# Designing a nanobody against an ABM domain-containing protein

Target, from the Terrabacteria group: MAIAIIADVPGQTKEGYEQTIRLLGDALKEAHGFIMHFSYPVEGGWHVVEVWESSRDAAEWFARHVHPNLPPDIKPERHVQELHTLIRR

Starting nanobody (both chains numbered sequentially): QVQLVESGGGSVQAGGSLRLSCAASGRTISSYPMAWFRQAPGKERENVAVISRNGIDTYYAESVKGRFTISRDNAKNTVYLQMNSLKPEDTAVYYCAANWGLFGGGNGLSGYLYWGQGTQVTVSS

A model of the two together, with the target as the first chain:
Amino acid sequence: MAIAIIADVPGQTKEGYEQTIRLLGDALKEAHGFIMHFSYPVEGGWHVVEVWESSRDAAEWFARHVHPNLPPDIKPERHVQELHTLIRR
Amino acid sequence: QVQLVESGGGSVQAGGSLRLSCAASGRTISSYPMAWFRQAPGKERENVAVISRNGIDTYYAESVKGRFTISRDNAKNTVYLQMNSLKPEDTAVYYCAANWGLFGGGNGLSGYLYWGQGTQVTVSS
């Protein structure tokens, strides 16, 4: 079942986000089950949305590339939403 | 507080190799993505390479791809830059830096909070 990941990253800046994508973006594009990634600034931080073919695929990506690289005090708020409908080109 | 000290700089002929080391004290570097920057006289400081905390993901500036390799040994609290096929345009002061904000460090900084004092690399033709 396809899912969306909705993540709130308090304190993240445009520059910090762009550097993170520069580091991870090529690996993300090649990750098993990856569908799309988009983001935008919010008050006091950054909002990231991803769509994956399964929650397992998203969890494997997070565990390998994101979680080990989080600063010790950073606890991103991630919400997983099962998708009823996904229409893509 | 983290103190970063670079070493391994020096003079070398074009085509040669150097290996830079960055030793950290205070905190372990396993808490941070790490980077090498360089600054030539009269030029802006530029990012040369970045490595993730666990070493799985790396980034290289286009001008150094295929010639430079960043690596880390978290057990030795050290980051390395292997520089091969050196060119005169690689001449610069090289800085090691720790990135705090790359994964949402919470204070709105540009992401590099800790910097070494630099090591000079000179490549003569």

All structures and binding effects here are computed from modelled interfaces, not measured.

## R53L+Y59T+L102T+G104F

Q: The binder's Arg53 hydrogen-bonds to the target's Pro68 and Leu70 backbone, Tyr59 packs against target Arg22, Leu102 against target Gln19 and Thr20, and Gly104 makes little contact. What happens when all four change?

A: The combination is predicted to be strongly deleterious. No reliable pose emerges, and no single mutation can be blamed.

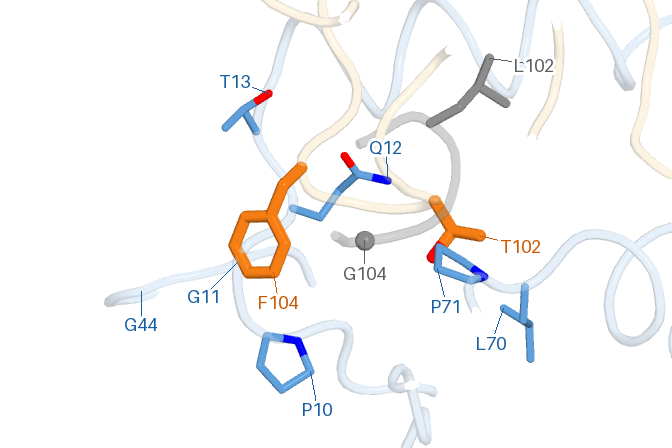
G104F and L102T, overlaid on the template pose near target Gln12 and Leu70, with old side chains gray, new ones orange and target residues blue. The close-ups each come from a single predicted structure, whose polar contacts are dashed; the text goes by what most predictions agree on, which may be fewer bonds.

## R53Q+G108Q

Q: Gly108 in CDR3 only grazes target Gly11 and Thr13. Can glutamine replace both it and CDR2's hydrogen-bonding Arg53?

A: This candidate is expected to be a much weaker binder, with no dependable placement. Glutamine may lack arginine's reach, or CDR3 may need glycine's flexibility.

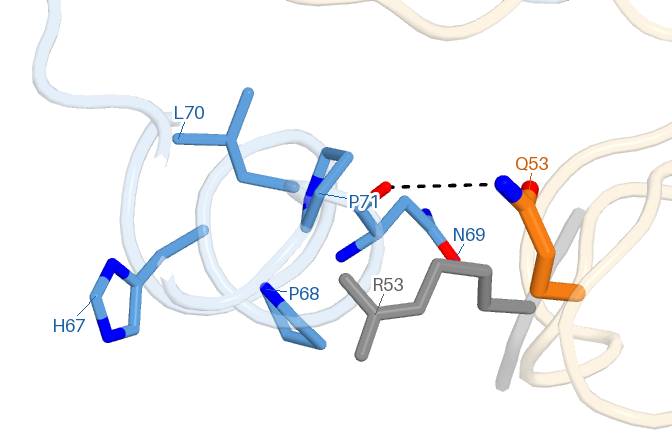
R53Q beside target residues His67 to Pro71.

## D57S+G105F

Q: Asp57 in CDR2 hydrogen-bonds to target His65 and lies against Leu23 and Leu24, while Gly105 brushes target Ile74. How does this pair fare?

A: It is predicted to be highly deleterious, leaving the pose uncertain. Serine may fall short of His65, though phenylalanine could also crowd CDR3.

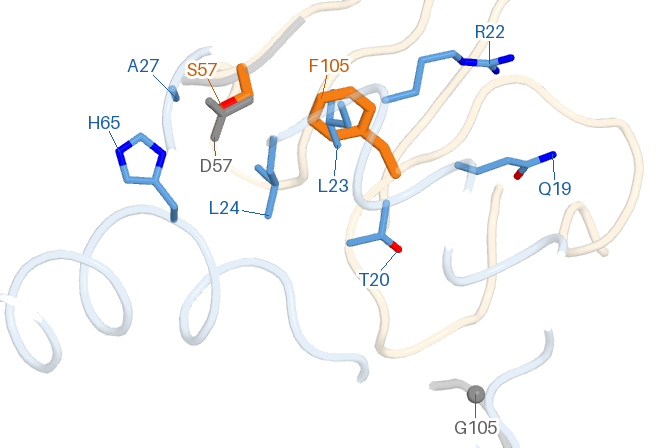
D57S and G105F, overlaid near target Leu23, Leu24 and His65.

## I56T+L109P

Q: Ile56 packs against target Arg64, and Leu109 has no lasting target contact. What do threonine and proline do here?

A: A far weaker binder is expected, and no convincing complex forms. Threonine offers less nonpolar surface, and proline may distort CDR3.

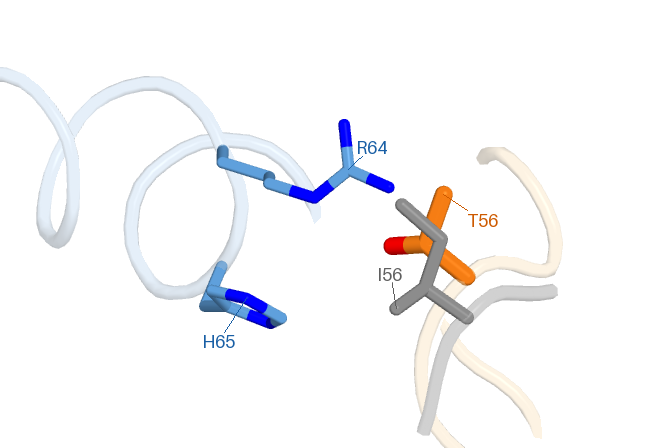
I56T near target Arg64 and His65.

## R53E

Q: What if Arg53, which bonds to the target's Pro68 and Leu70 backbone, reverses its charge?

A: This mutation alone is predicted to be severely deleterious, with no trustworthy pose. Glutamate cannot donate hydrogen bonds to backbone carbonyls and probably repels them.

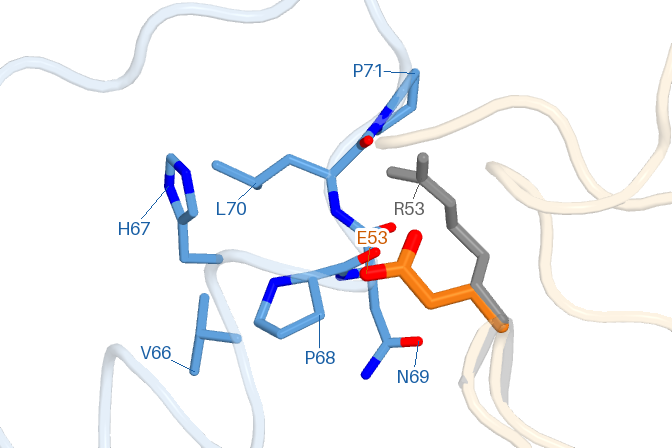
R53E, overlaid beside target residues Val66 to Pro71.

## S52L

Q: Ser52 in CDR2 sits just within reach of target Leu23 and Asn69. How does leucine suit this spot?

A: The candidate is expected to be a weaker binder. Its pose is unresolved, but leucine may be too large for the gap.

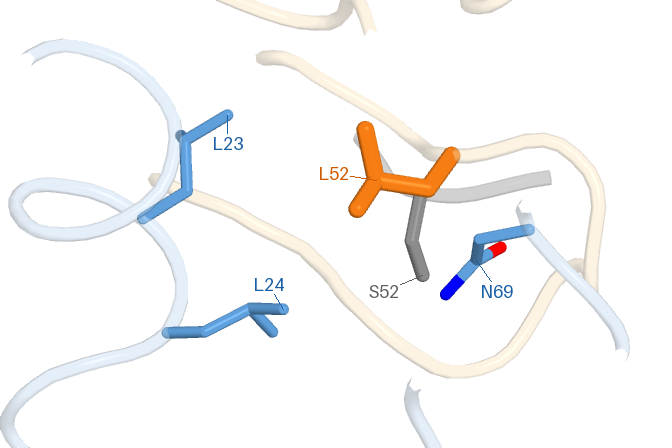
S52L near target Leu23, Leu24 and Asn69.

## R53L+G101P+G104D+Y112P

Q: Arg53 grips the target's loop around Asn69, whereas Gly101, Gly104 and Tyr112 have little or no target contact. What does this set do?

A: It is predicted to be neutral, so the template stays. Leu53 loses the bonds to target Pro68 and Leu70 but keeps packing and a backbone hydrogen bond with Asn69. Asp104 skims target Gln12, and neither proline makes lasting contact. Arginine is thus replaceable in some settings.

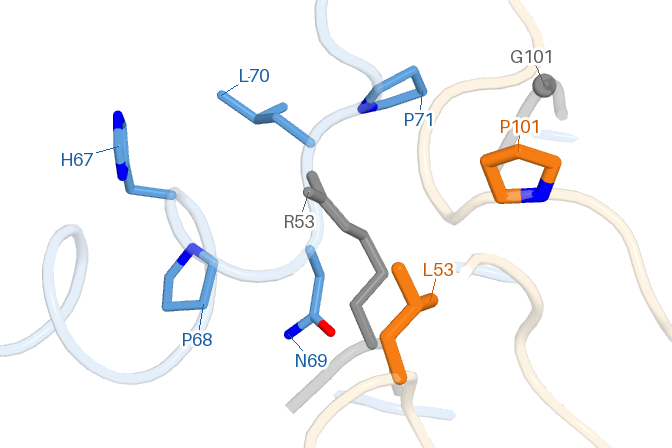
R53L and G101P, with target residues His67 to Pro71.

## P33F+I56L+G101R+N107S

Q: Pro33 in CDR1 and Gly101 have no lasting target contact, Ile56 rests on target Arg64, and Asn107 grazes target Gly11. What follows from changing them together?

A: The set is predicted to be strongly beneficial and becomes the template. In a shifted pose, Phe33 packs against target Leu23 and Asn69, and Leu56 still meets Arg64. Arg101 lies against target Pro71 and forms a salt bridge with Asp73. Ser107 and the Gly106 backbone hydrogen-bond to target Glu15, while Asn99 loses its bond to target Gln19. Added packing and charge pairing plausibly explain the gain, though no mutation is isolated.

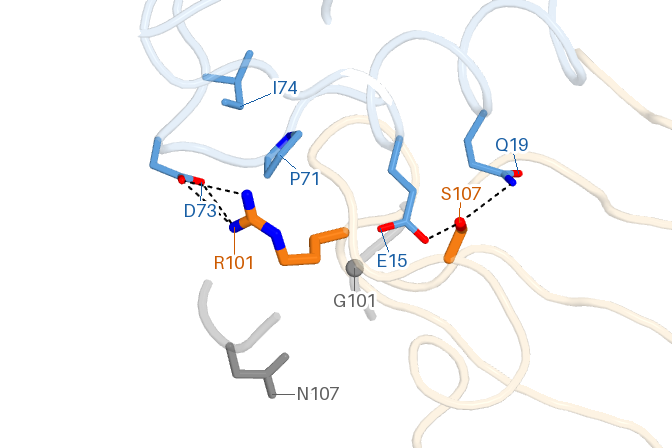
N107S and G101R near target Glu15, Pro71 and Asp73, with the old binder overlaid on the new pose.

## D57G+Y59N+R101F+G108Y

Q: Asp57, Tyr59 and Arg101 bond to target His65, Arg22 and Asp73 respectively, and Gly108 brushes target Glu15. Can the interface accommodate these replacements?

A: A much weaker binder is expected, with no reliable pose. Removing several polar anchors at once is a likely cause.

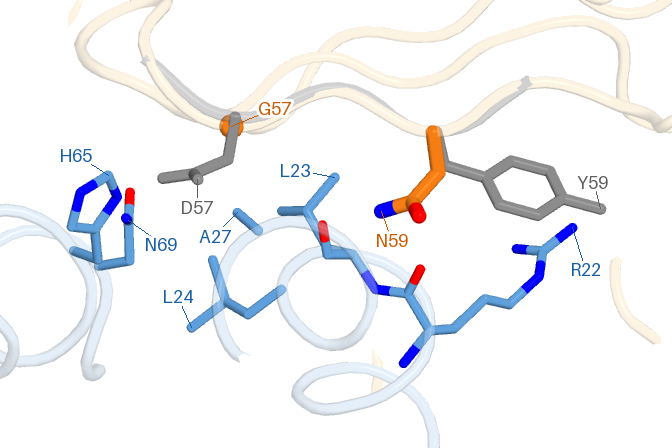
D57G and Y59N, overlaid near target Arg22, Leu23 and His65.

## D57I

Q: Asp57 bonds to target His65 but also touches the nonpolar Leu23 and Leu24. How does isoleucine compare?

A: It is predicted to be strongly deleterious. Ile57 packs against the same residues but cannot hydrogen-bond to His65, and some CDR3 contacts disappear as CDR2 gains others. Nonpolar packing apparently cannot replace that polar bond.

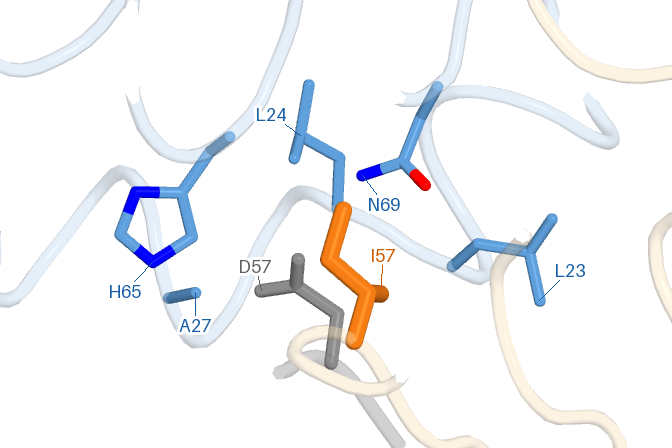
D57I among target Leu23, Leu24 and His65.

## L102N+G106N

Q: Leu102 packs against target Gln19, and the Gly106 backbone bonds to target Glu15. What do two asparagines bring?

A: The candidate is expected to be a far weaker binder. Asn102 hydrogen-bonds to Gln19, but Asn106 loses Glu15 and the pose shifts. Despite some new contacts, framework Asn47 releases target Arg22 and Val50 leaves target Leu23. The rearrangement probably costs more than it returns.

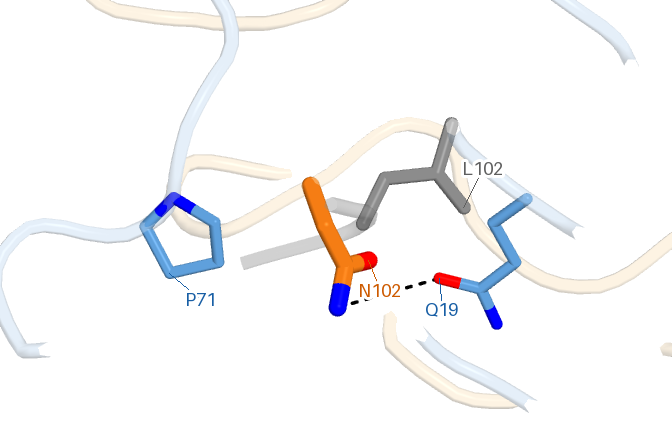
L102N near target Gln19 and Pro71.

## S52T

Q: Ser52 still only skims target Leu23 and Asn69. What does an extra methyl group do?

A: It is predicted to be beneficial and joins the template. Thr52 packs against both residues, although Phe33 and Asp57 lose Leu23 and Phe103 loses target Leu70. Threonine seems to fill a gap too tight for leucine.

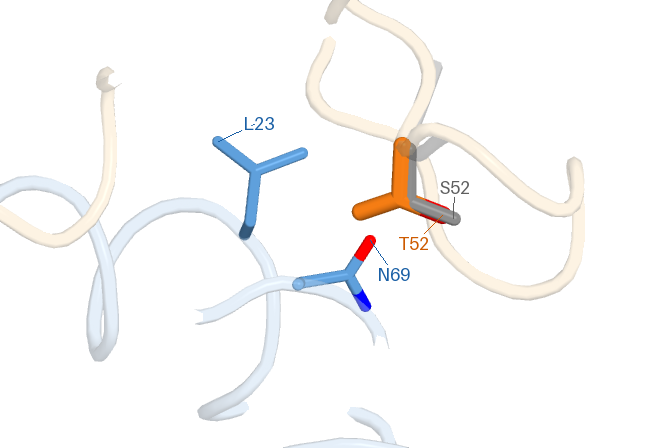
S52T beside target Leu23 and Asn69.

## T52S+D57N+R101G+G105P

Q: Thr52 packs on target Leu23 and Asn69, Asp57 bonds to target His65, Arg101 pairs with target Asp73, and Gly105 grazes the region around target Glu15. How does this combination fare?

A: It is predicted to be highly deleterious, and no credible pose remains. Giving up the threonine packing and the salt bridge may contribute, so asparagine at 57 cannot be judged separately.

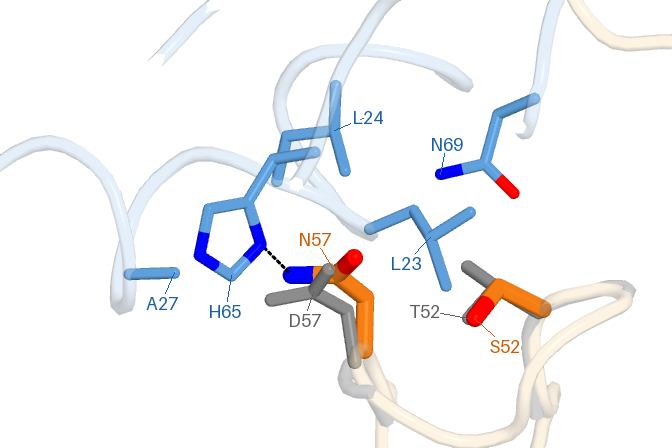
D57N and T52S near target Leu23, His65 and Asn69.

## N54E+L102G

Q: Asn54 now only brushes target Arg64, Pro68 and Asn69, while Leu102 packs on target Gln19. What is the effect of glutamate and glycine?

A: This candidate is expected to be a stronger binder and becomes the template. Neither new residue makes much contact. However, Phe103 gains packing on target Val66 and a backbone-to-backbone hydrogen bond with Asn69. Ser107 now bonds to target Arg22, as it and Gly106 release Glu15. Glycine may let CDR3 settle more closely, but the two mutations are not tested apart.

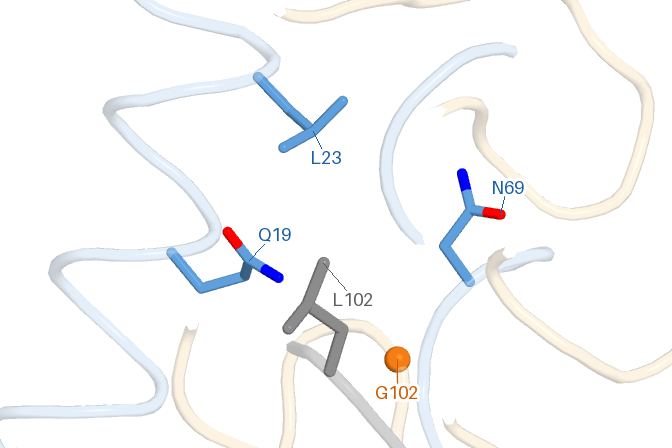
L102G near target Gln19, Leu23 and Asn69.

## R53N+D57R+R101S+F103M

Q: Arg53, Asp57 and Arg101 bond to the target's Asn69 loop, His65 and Asp73, and Phe103 nestles among target Thr20, Leu23, Leu24 and Val66. What if all are replaced?

A: The predicted effect is severely deleterious, with no dependable pose. Polar anchors and the central aromatic ring vanish together, so their contributions cannot be separated.

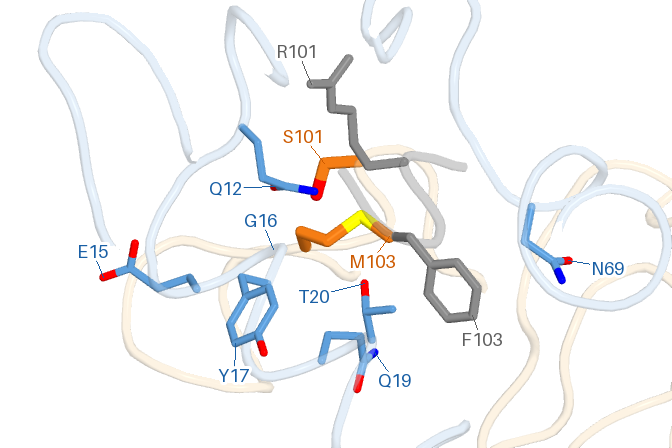
F103M and R101S, overlaid near target Gln19, Thr20 and Asn69.

## R53M+D57Y

Q: Arg53 bonds to the target's Pro68 and Leu70 backbone, and Asp57 to target His65. Can methionine and tyrosine fill these roles?

A: A weaker binder is expected. Tyr57 keeps a hydrogen bond to His65 and extends its packing to target Leu23 and Ala27, while Met53 retains only Asn69. Val50, Thr52 and Tyr59 lose some packing, perhaps displaced by the bulky ring.

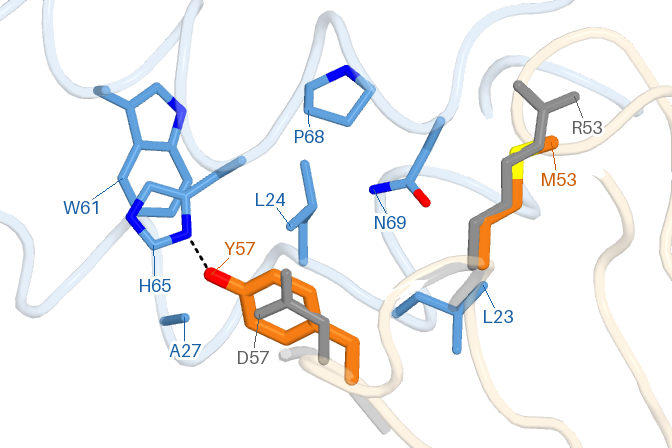
D57Y and R53M near target Leu23, Ala27, His65 and Asn69.

## What the predictions favor

The best design carries P33F+S52T+N54E+I56L+G101R+L102G+N107S. It has a confidently modelled interface and is expected to be a much stronger binder than the start.

Final sequence: QVQLVESGGGSVQAGGSLRLSCAASGRTISSYFMAWFRQAPGKERENVAVITREGLDTYYAESVKGRFTISRDNAKNTVYLQMNSLKPEDTAVYYCAANWRGFGGGSGLSGYLYWGQGTQVTVSS

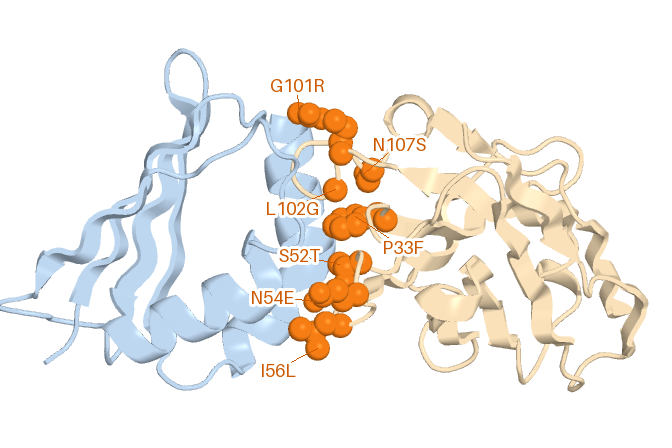
The final complex, with the target pale blue, the binder pale orange and mutated side chains as orange spheres.

The predictions favor nonpolar packing around target Leu23, Leu24, Val66 and Asn69. The binder's aromatic Phe103 carries much of it, supported by Phe33, Val50 and a compact threonine at 52. Leu56 covers target Arg64 and His65.

Around this core, the models favor matched polar partners: Asp57 for target His65, Arg53 for the target's Pro68 and Leu70 backbone, and Arg101 for target Asp73. Asn47 and Ser107 hydrogen-bond to target Arg22, with Tyr59 packed alongside. Glycine at 102 may help seat CDR3, though its evidence is shared with Glu54.

The clearest things to avoid are a negative charge at binder position 53, a bulky side chain at 52, and a purely nonpolar one at 57. Replacing several anchors at once is also disfavored.